# Review of antibody Fv variants against an archaeal MIP18 family-like domain-containing protein

The target was a MIP18 family-like domain-containing protein from Archaea.

Target sequence: MSEASSAIHRTVARTLRKRKDPHGKSITDPAVLKGVEIDDAGIVELWIRPSNPHCPCCLDDLIDLRGVLKKQRGILACHIEVVGIPQSDRWTAAVNE

Starting Fv, numbered sequentially along each chain: VH: QVQLVQSGAEVKKPGASVKVSCKASGYTFTDYYIHWVRQAPGQGLEWMGYINANSGGTSYHQNFKDRVTMTRDTSISTAYMELSRLRSDDTAVYYCARDLSADDGNVGMDIWGQGTTVTVSS VL: DIVMSQSPSSLSASVGDRVTITCKSSQSLRSSTNGVNPVAWYQQKPGKSPKLLIYWALIRLSGVPDRFSGSGSGTDFTLTISSLQPEDFATYYCQQNLDGITFGQGTKLEIK

Modelled complex:
Amino acid sequence: MSEASSAIHRTVARTLRKRKDPHGKSITDPAVLKGVEIDDAGIVELWIRPSNPHCPCCLDDLIDLRGVLKKQRGILACHIEVVGIPQSDRWTAAVNE
Amino acid sequence: QVQLVQSGAEVKKPGASVKVSCKASGYTFTDYYIHWVRQAPGQGLEWMGYINANSGGTSYHQNFKDRVTMTRDTSISTAYMELSRLRSDDTAVYYCARDLSADDGNVGMDIWGQGTTVTVSS
Amino acid sequence: DIVMSQSPSSLSASVGDRVTITCKSSQSLRSSTNGVNPVAWYQQKPGKSPKLLIYWALIRLSGVPDRFSGSGSGTDFTLTISSLQPEDFATYYCQQNLDGITFGQGTKLEIK
């Protein structure tokens, strides 16, 4: 386990613990955050079920979240896999453009 | 190499005090909290408290609050735990451990020291 | 203190088995402020320091094999080893940090 990896976990935890979606739901709520994978190279993957599958604001929020994470020191890339909703593949494509 | 290296084993008599050191290397010491956790022979893990390495602020478990003092010296990247008025049931391995969180509380203790055996006997 | 009750206290399993260890808290661990499940899982081999496997109930630390996974919310939390390996012989501890920090009493896993 490298210090770079530990620093990425710390940064992701800090970013997520304070973040709420547009409907006031914490991004870390187990109904929303379904998974996280972080590797030693700085690739961060999140699995997220949006609070409202029909809300453009939830899509825009995930785009913003990915942008915020990508800008952090040590994070090389960020992927958000949208899960558990209709058309999740289209959401996933839109978030990760 | 991120590591926490603790001071050596101690043998103490009841009523004495012990001070265990925990020297950090390979990372920025003041960015992380340091926990102290002990383990009596054949028993589970018992959290004693933590120190914010940056501010020096502490939080102690109620069972140790009257007997434990946690300090640090940022110039040598070292945390200390002192336990006073020792008794035989304080015989344990004492660990320091780094917390992933820099803010407050525990996220997870990702780096542990090797442990310091403290034996309290007459 | 919030009590973390682990079950089973010990178990014996064969290489390749799916192993499940559970931890129940004396009160709900769901944070009303941010929805986090503040549970961590540790592995400890005899004579060694504990090793962090999982934090926030579900996030695996980098370098931990993907056969380890965590789940649960509220009062019930689970560590699963999907295909047991010989090096997984150890004692496992859950830990909460919602209010102070407490550990479960441990689960000793023996490999047949």

All structures and binding effects described here were computed, not measured.

## VL R60T

Variant VL R60T, scored against the target, showed a predicted loss in affinity. In CDR-L2, Arg60 had formed a salt bridge with target Glu37. Threonine is short and uncharged, but the variant could not be placed reliably, so its contacts were unknown. The starting design remained the reference.

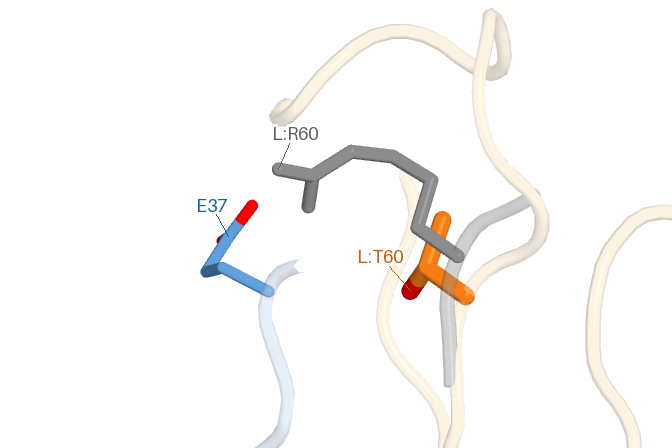
VL R60T beside target Glu37, with the old side chain in gray, the new one in orange and the target residue in blue. In every panel, a dashed line is a polar contact in that particular model; only those that persist from model to model count as bonds in the text.

## VL T33D

The computed binding call for VL T33D was a gain. Both residues at this CDR-L1 position hydrogen-bonded to target Lys20 through their backbone. A negative charge may have suited the nearby lysine, but no new contact explained the result. This variant became the reference.

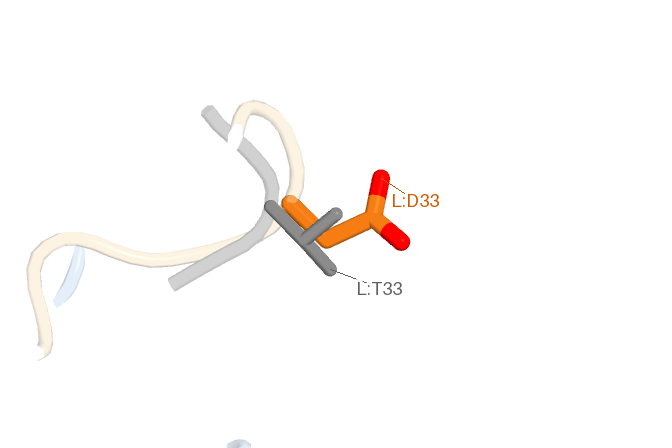
VL T33D, with no target residue near enough to draw.

## VH Y32D

Against the target, VH Y32D made for a worse predicted binder. Tyr32 in CDR-H1 had hydrogen-bonded to target Glu3 and rested against target Arg10. Aspartate traded both contacts for a salt bridge to Arg10. That arginine also lost its bond to the VH Asp31 backbone and lay near the like charge of VH Arg98. One ion pair apparently could not make up for these costs.

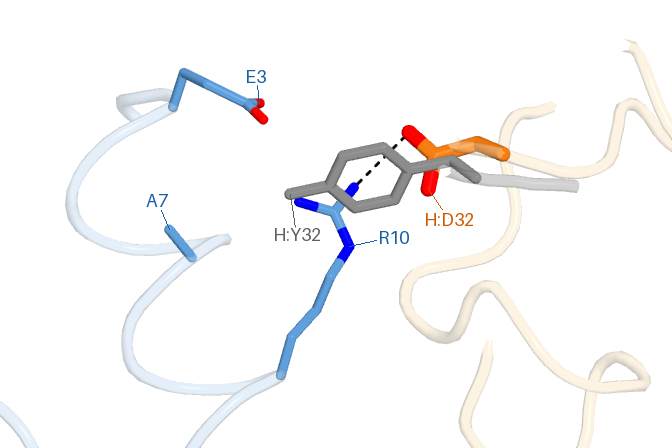
VH Y32D with target Glu3, Ala7 and Arg10.

## VL L58F

Variant VL L58F brought a predicted gain in affinity. Leu58 in CDR-L2 had only grazed target Leu33 and Gly35, whereas phenylalanine packed against Leu33. The larger ring probably reached hydrophobic surface that leucine left uncovered. The swap joined VL T33D in the reference.

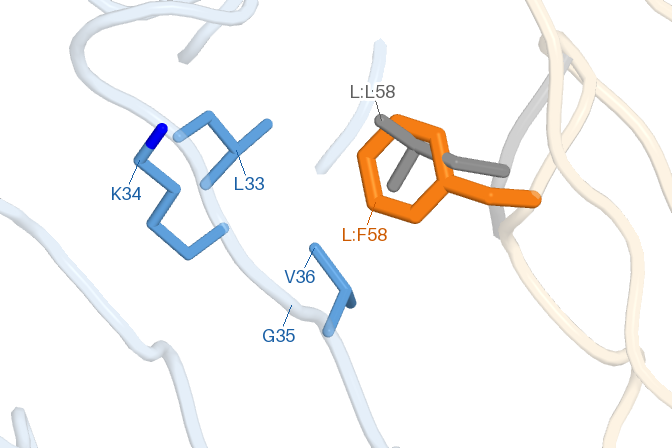
VL L58F with target Leu33, Lys34, Gly35 and Val36.

## VH L100I

The modelled binding call for VH L100I was a loss. Leu100 in CDR-H3 had sat against Ser6 and His9 on the target helix. Isoleucine met His9 and Arg10 instead, and the backbone bond from VH Asn106 to target Arg17 disappeared. Since the two side chains are equal in size, branching nearer the backbone likely spoiled the fit.

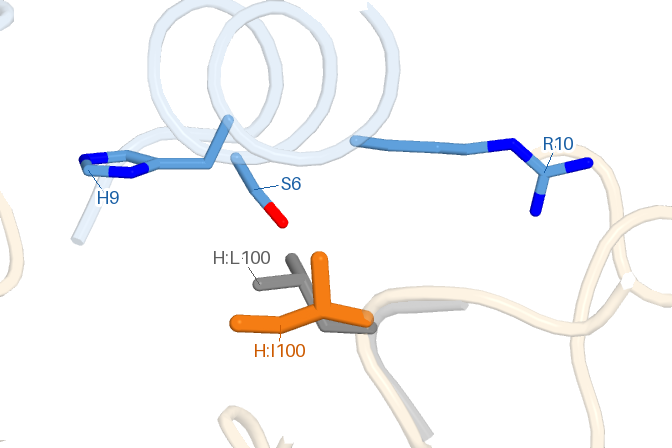
VH L100I with target Ser6, His9 and Arg10.

## VH Y32K

VH Y32K made for a far worse binder in the prediction. Lysine replaced the tyrosine's hydrogen bond to target Glu3 with a salt bridge, but packing against target Arg10 now brought two positive charges together. Backbone bonds from VH Asp31 to Arg10 and from VH Asn106 to target Arg17 were lost, although VL Ser62 gained a hydrogen bond to target Ser5. Lying between opposite charges, this position seemed to suit neutral tyrosine better than either charged replacement.

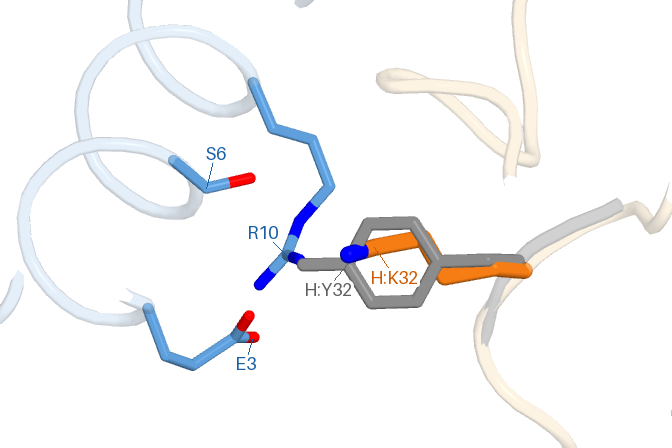
VH Y32K with target Glu3, Ser6 and Arg10.

## VH N106H

Variant VH N106H showed essentially no change in predicted affinity. The backbone of Asn106 in CDR-H3 had hydrogen-bonded to target Arg17, which histidine merely brushed. That bond therefore appeared to contribute little by itself. The reference kept asparagine.

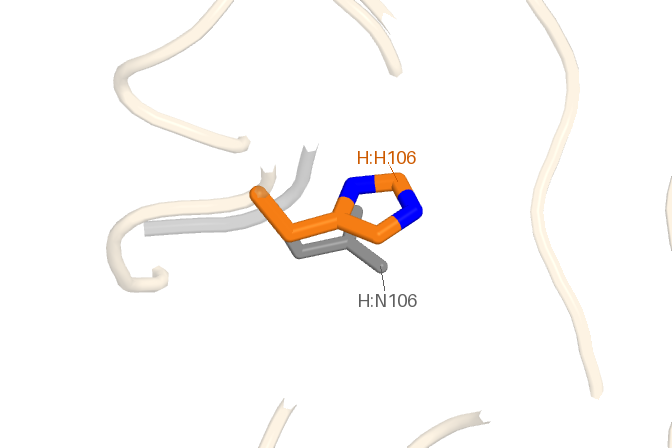
VH N106H, with no target residue within drawing range.

## VL I59K

For VL I59K, the computed call was a loss in binding. Ile59 in CDR-L2 had packed against Val36 on a target strand. Lysine found no lasting contact, and the Fv adopted a different pose. Putting a charge into this hydrophobic pairing plausibly unsettled the interface.

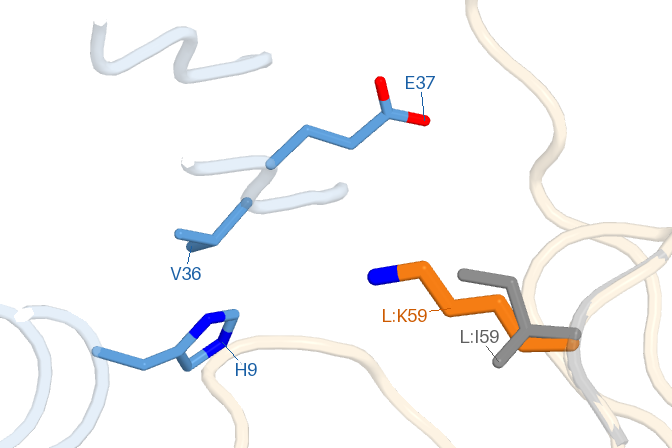
VL I59K with target His9, Val36 and Glu37, the old binder overlaid on the new pose.

## VH L100Y

Against the target, VH L100Y made for a much weaker predicted binder. The leucine's packing with target Ser6 and His9 vanished, and tyrosine only skimmed Arg10. VH Asp31 and Asn106 lost their backbone bonds to the target, while VL Phe58 picked up contact with target Lys34. Together with the isoleucine result, this suggested a site closely matched to leucine's shape.

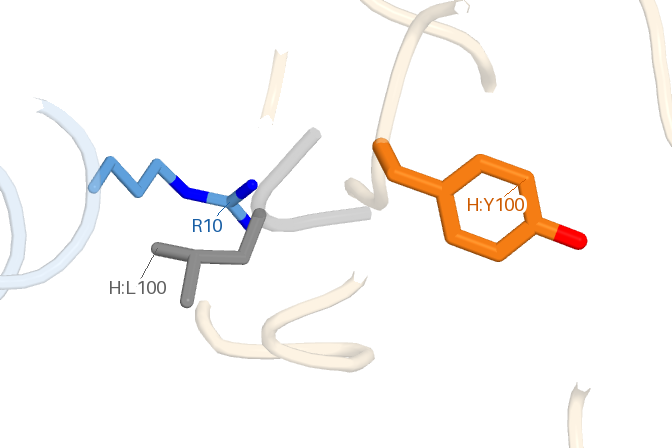
VH L100Y with target Arg10, the old binder overlaid on the new pose.

## VL S62Q

Variant VL S62Q showed a large predicted loss in affinity. Ser62 in CDR-L2 had touched target Met1, hydrogen-bonded to target His9 through both backbone and side chain, and bonded to the backbone of target Ile38. Glutamine lay against target Ser5, Asp39 and Asp40 with none of those bonds. It was probably too long to link helix and strand as the small hydroxyl had.

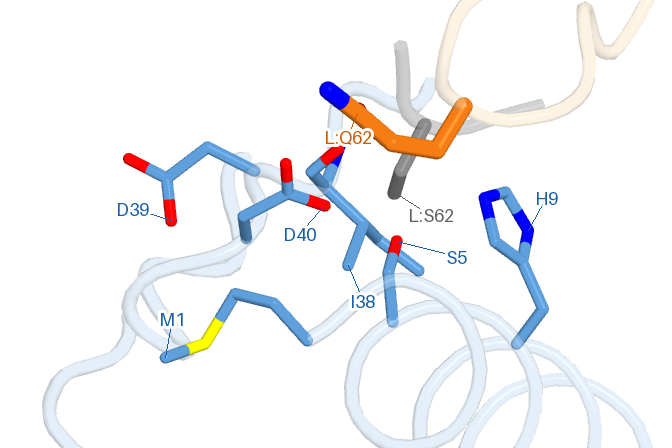
VL S62Q with target Met1, Ser5, His9, Ile38, Asp39 and Asp40.

## VH N106P

The computed binding call for VH N106P was a large gain. Proline kept the asparagine's backbone hydrogen bond to target Arg17, and VH Asp104 gained packing against the same arginine. Proline restricts backbone motion, so it may have held CDR-H3 in a favorable shape as neither asparagine nor histidine could. The swap was carried into the reference.

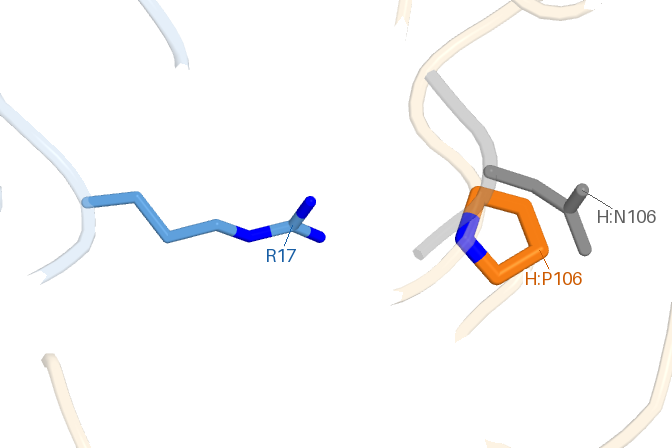
VH N106P with target Arg17.

## VH V107L

VH V107L made for a better predicted binder. Val107 in CDR-H3 had scarcely reached target Arg17. Leucine settled against Ala13 on the target helix, and VH Asp104 gained a salt bridge to target Arg14. The extra carbon likely helped fill the space over the small alanine. This variant became the reference.

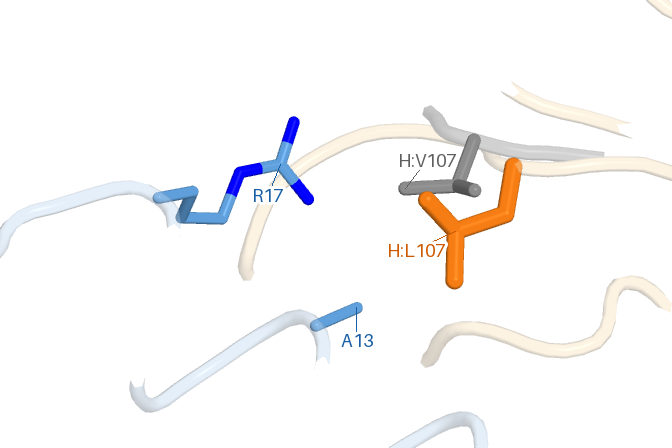
VH V107L with target Ala13 and Arg17.

## VL Y55P

Variant VL Y55P, scored against the target, showed a steep drop in predicted affinity. Framework residue Tyr55 had both packed against target His9 and hydrogen-bonded to it. Proline lacks the aromatic ring and hydroxyl and might have distorted the framework, but no dependable pose was available to confirm a cause.

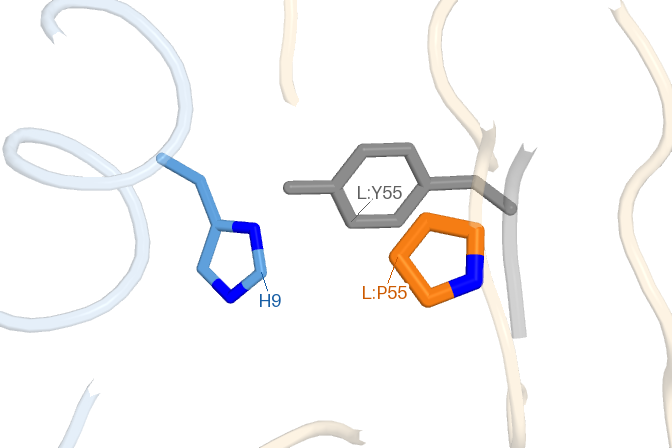
VL Y55P with target His9.

## VL R60K

The modelled binding call for VL R60K was no appreciable change. Lysine gave up the salt bridge to target Glu37 and made only glancing contact with target His9, so the bridge itself seemed dispensable. Given the earlier loss with threonine, length or general positive charge may have mattered more. Arginine stayed in the reference.

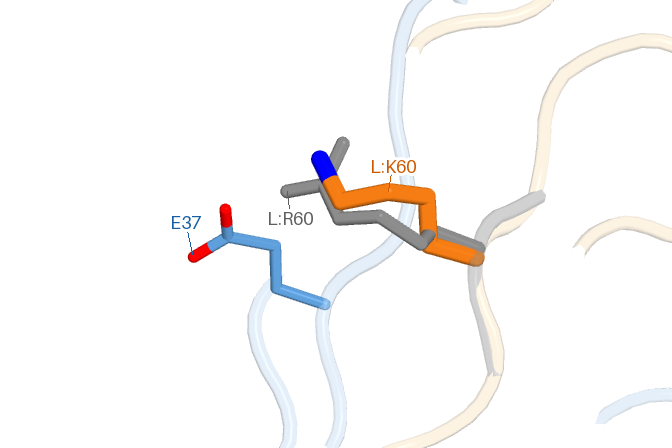
VL R60K with target Glu37.

## VL W56L

Against the target, VL W56L was predicted to make a worse binder. Trp56 in CDR-L2 had spanned target Ala13, Arg17 and Thr28, while leucine reached only Arg17. VL Asn34 lost its bonds to Arg17 and Thr28, and VH Asp104 no longer packed against Arg17. New contacts from VH Leu107 to Arg17 and from VL Ser62 to target Ser5 did not compensate. The broad indole probably supported this whole patch.

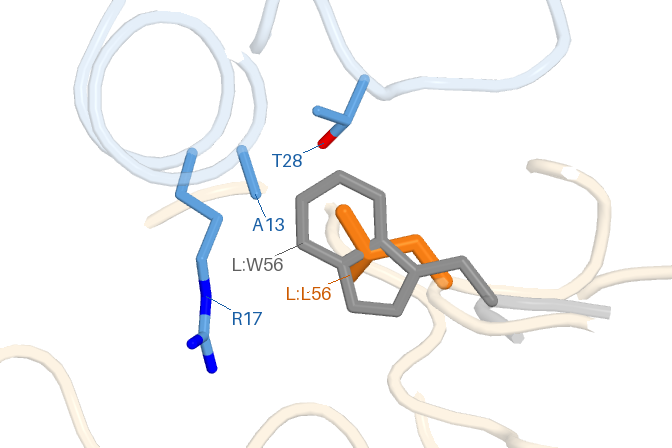
VL W56L with target Ala13, Arg17 and Thr28.

## VL N34K

Variant VL N34K produced a large loss in computed affinity. Asn34 in CDR-L1 had hydrogen-bonded to target Thr28 and to the backbones of target Arg17 and Asp29. Lysine made backbone bonds to target Ser26 and Thr28 but pressed its positive side chain against Arg17. VH Asp31 also lost packing with target Arg10, and VH Asp103 lost its salt bridge to target Arg14. Repulsion and the lost bonds likely both contributed.

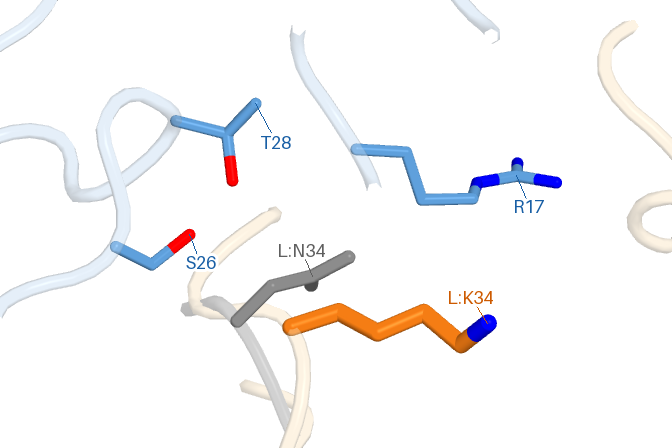
VL N34K with target Arg17, Ser26 and Thr28.

## VH G105E

The predicted binding call for VH G105E was roughly no change. Gly105 in CDR-H3 had hardly touched target Arg17, whereas glutamate made both a salt bridge and a backbone bond to it. VH Asp31 meanwhile lost its packing with target Arg10. With VH Asp104 already paired to Arg17, another acid may have had little to add. The swap was not kept.

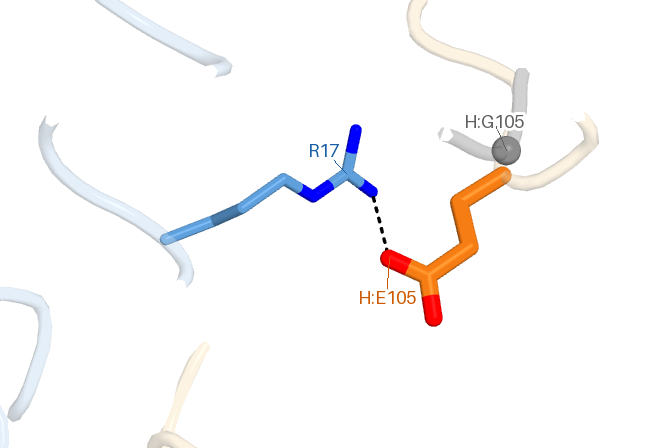
VH G105E with target Arg17.

## VH N106P+V107L with VL T33D+L58F

The best design overall combined VH N106P+V107L with VL T33D+L58F. It was predicted to bind far better than the start, and its interface was modelled with confidence.

Final Fv: VH: QVQLVQSGAEVKKPGASVKVSCKASGYTFTDYYIHWVRQAPGQGLEWMGYINANSGGTSYHQNFKDRVTMTRDTSISTAYMELSRLRSDDTAVYYCARDLSADDGPLGMDIWGQGTTVTVSS VL: DIVMSQSPSSLSASVGDRVTITCKSSQSLRSSDNGVNPVAWYQQKPGKSPKLLIYWAFIRLSGVPDRFSGSGSGTDFTLTISSLQPEDFATYYCQQNLDGITFGQGTKLEIK

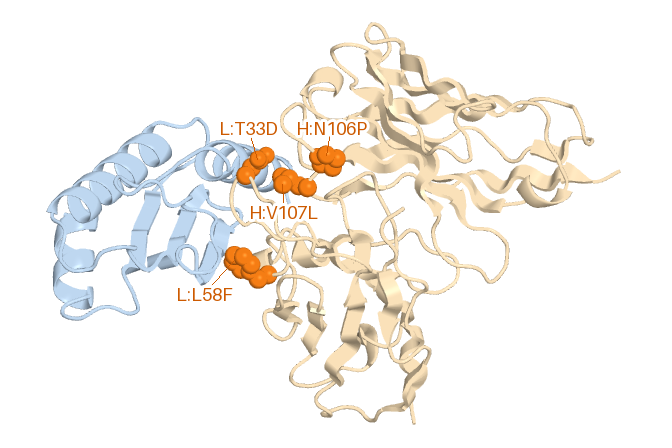
The whole final complex, with the target in pale blue, the Fv in pale orange and the side chains changed from the start as orange spheres.

## What the predictions favored

Around target His9, the predictions favored a close fit: leucine at VH 100, a hydrogen-bonding tyrosine at VL 55 and a small serine at VL 62. Between target Glu3 and Arg10, they preferred neutral, aromatic VH Tyr32.

Near target Arg17 and Thr28, they favored the broad ring of VL Trp56, the neutral amide of VL Asn34 and a rigid proline at VH 106. VH Asp103 and Asp104 supplied the countercharge for target Arg14 and Arg17, though neither was varied. Hydrophobic reach was rewarded at VH Leu107 over target Ala13, and at VL Phe58 and Ile59 against target Leu33 and Val36. Aspartate suited VL 33, and either arginine or lysine served at VL 60.

The predictions argued against lysine at VL 34 or VL 59, either charge at VH 32, a differently branched or bulkier residue at VH 100, and proline at VL 55. They also disfavored a longer side chain at VL 62 and a much smaller one at VL 56 or VL 60. A new salt bridge alone was a poor guide to predicted affinity, and the favored swaps were those that left the existing hydrogen bonds and packing intact.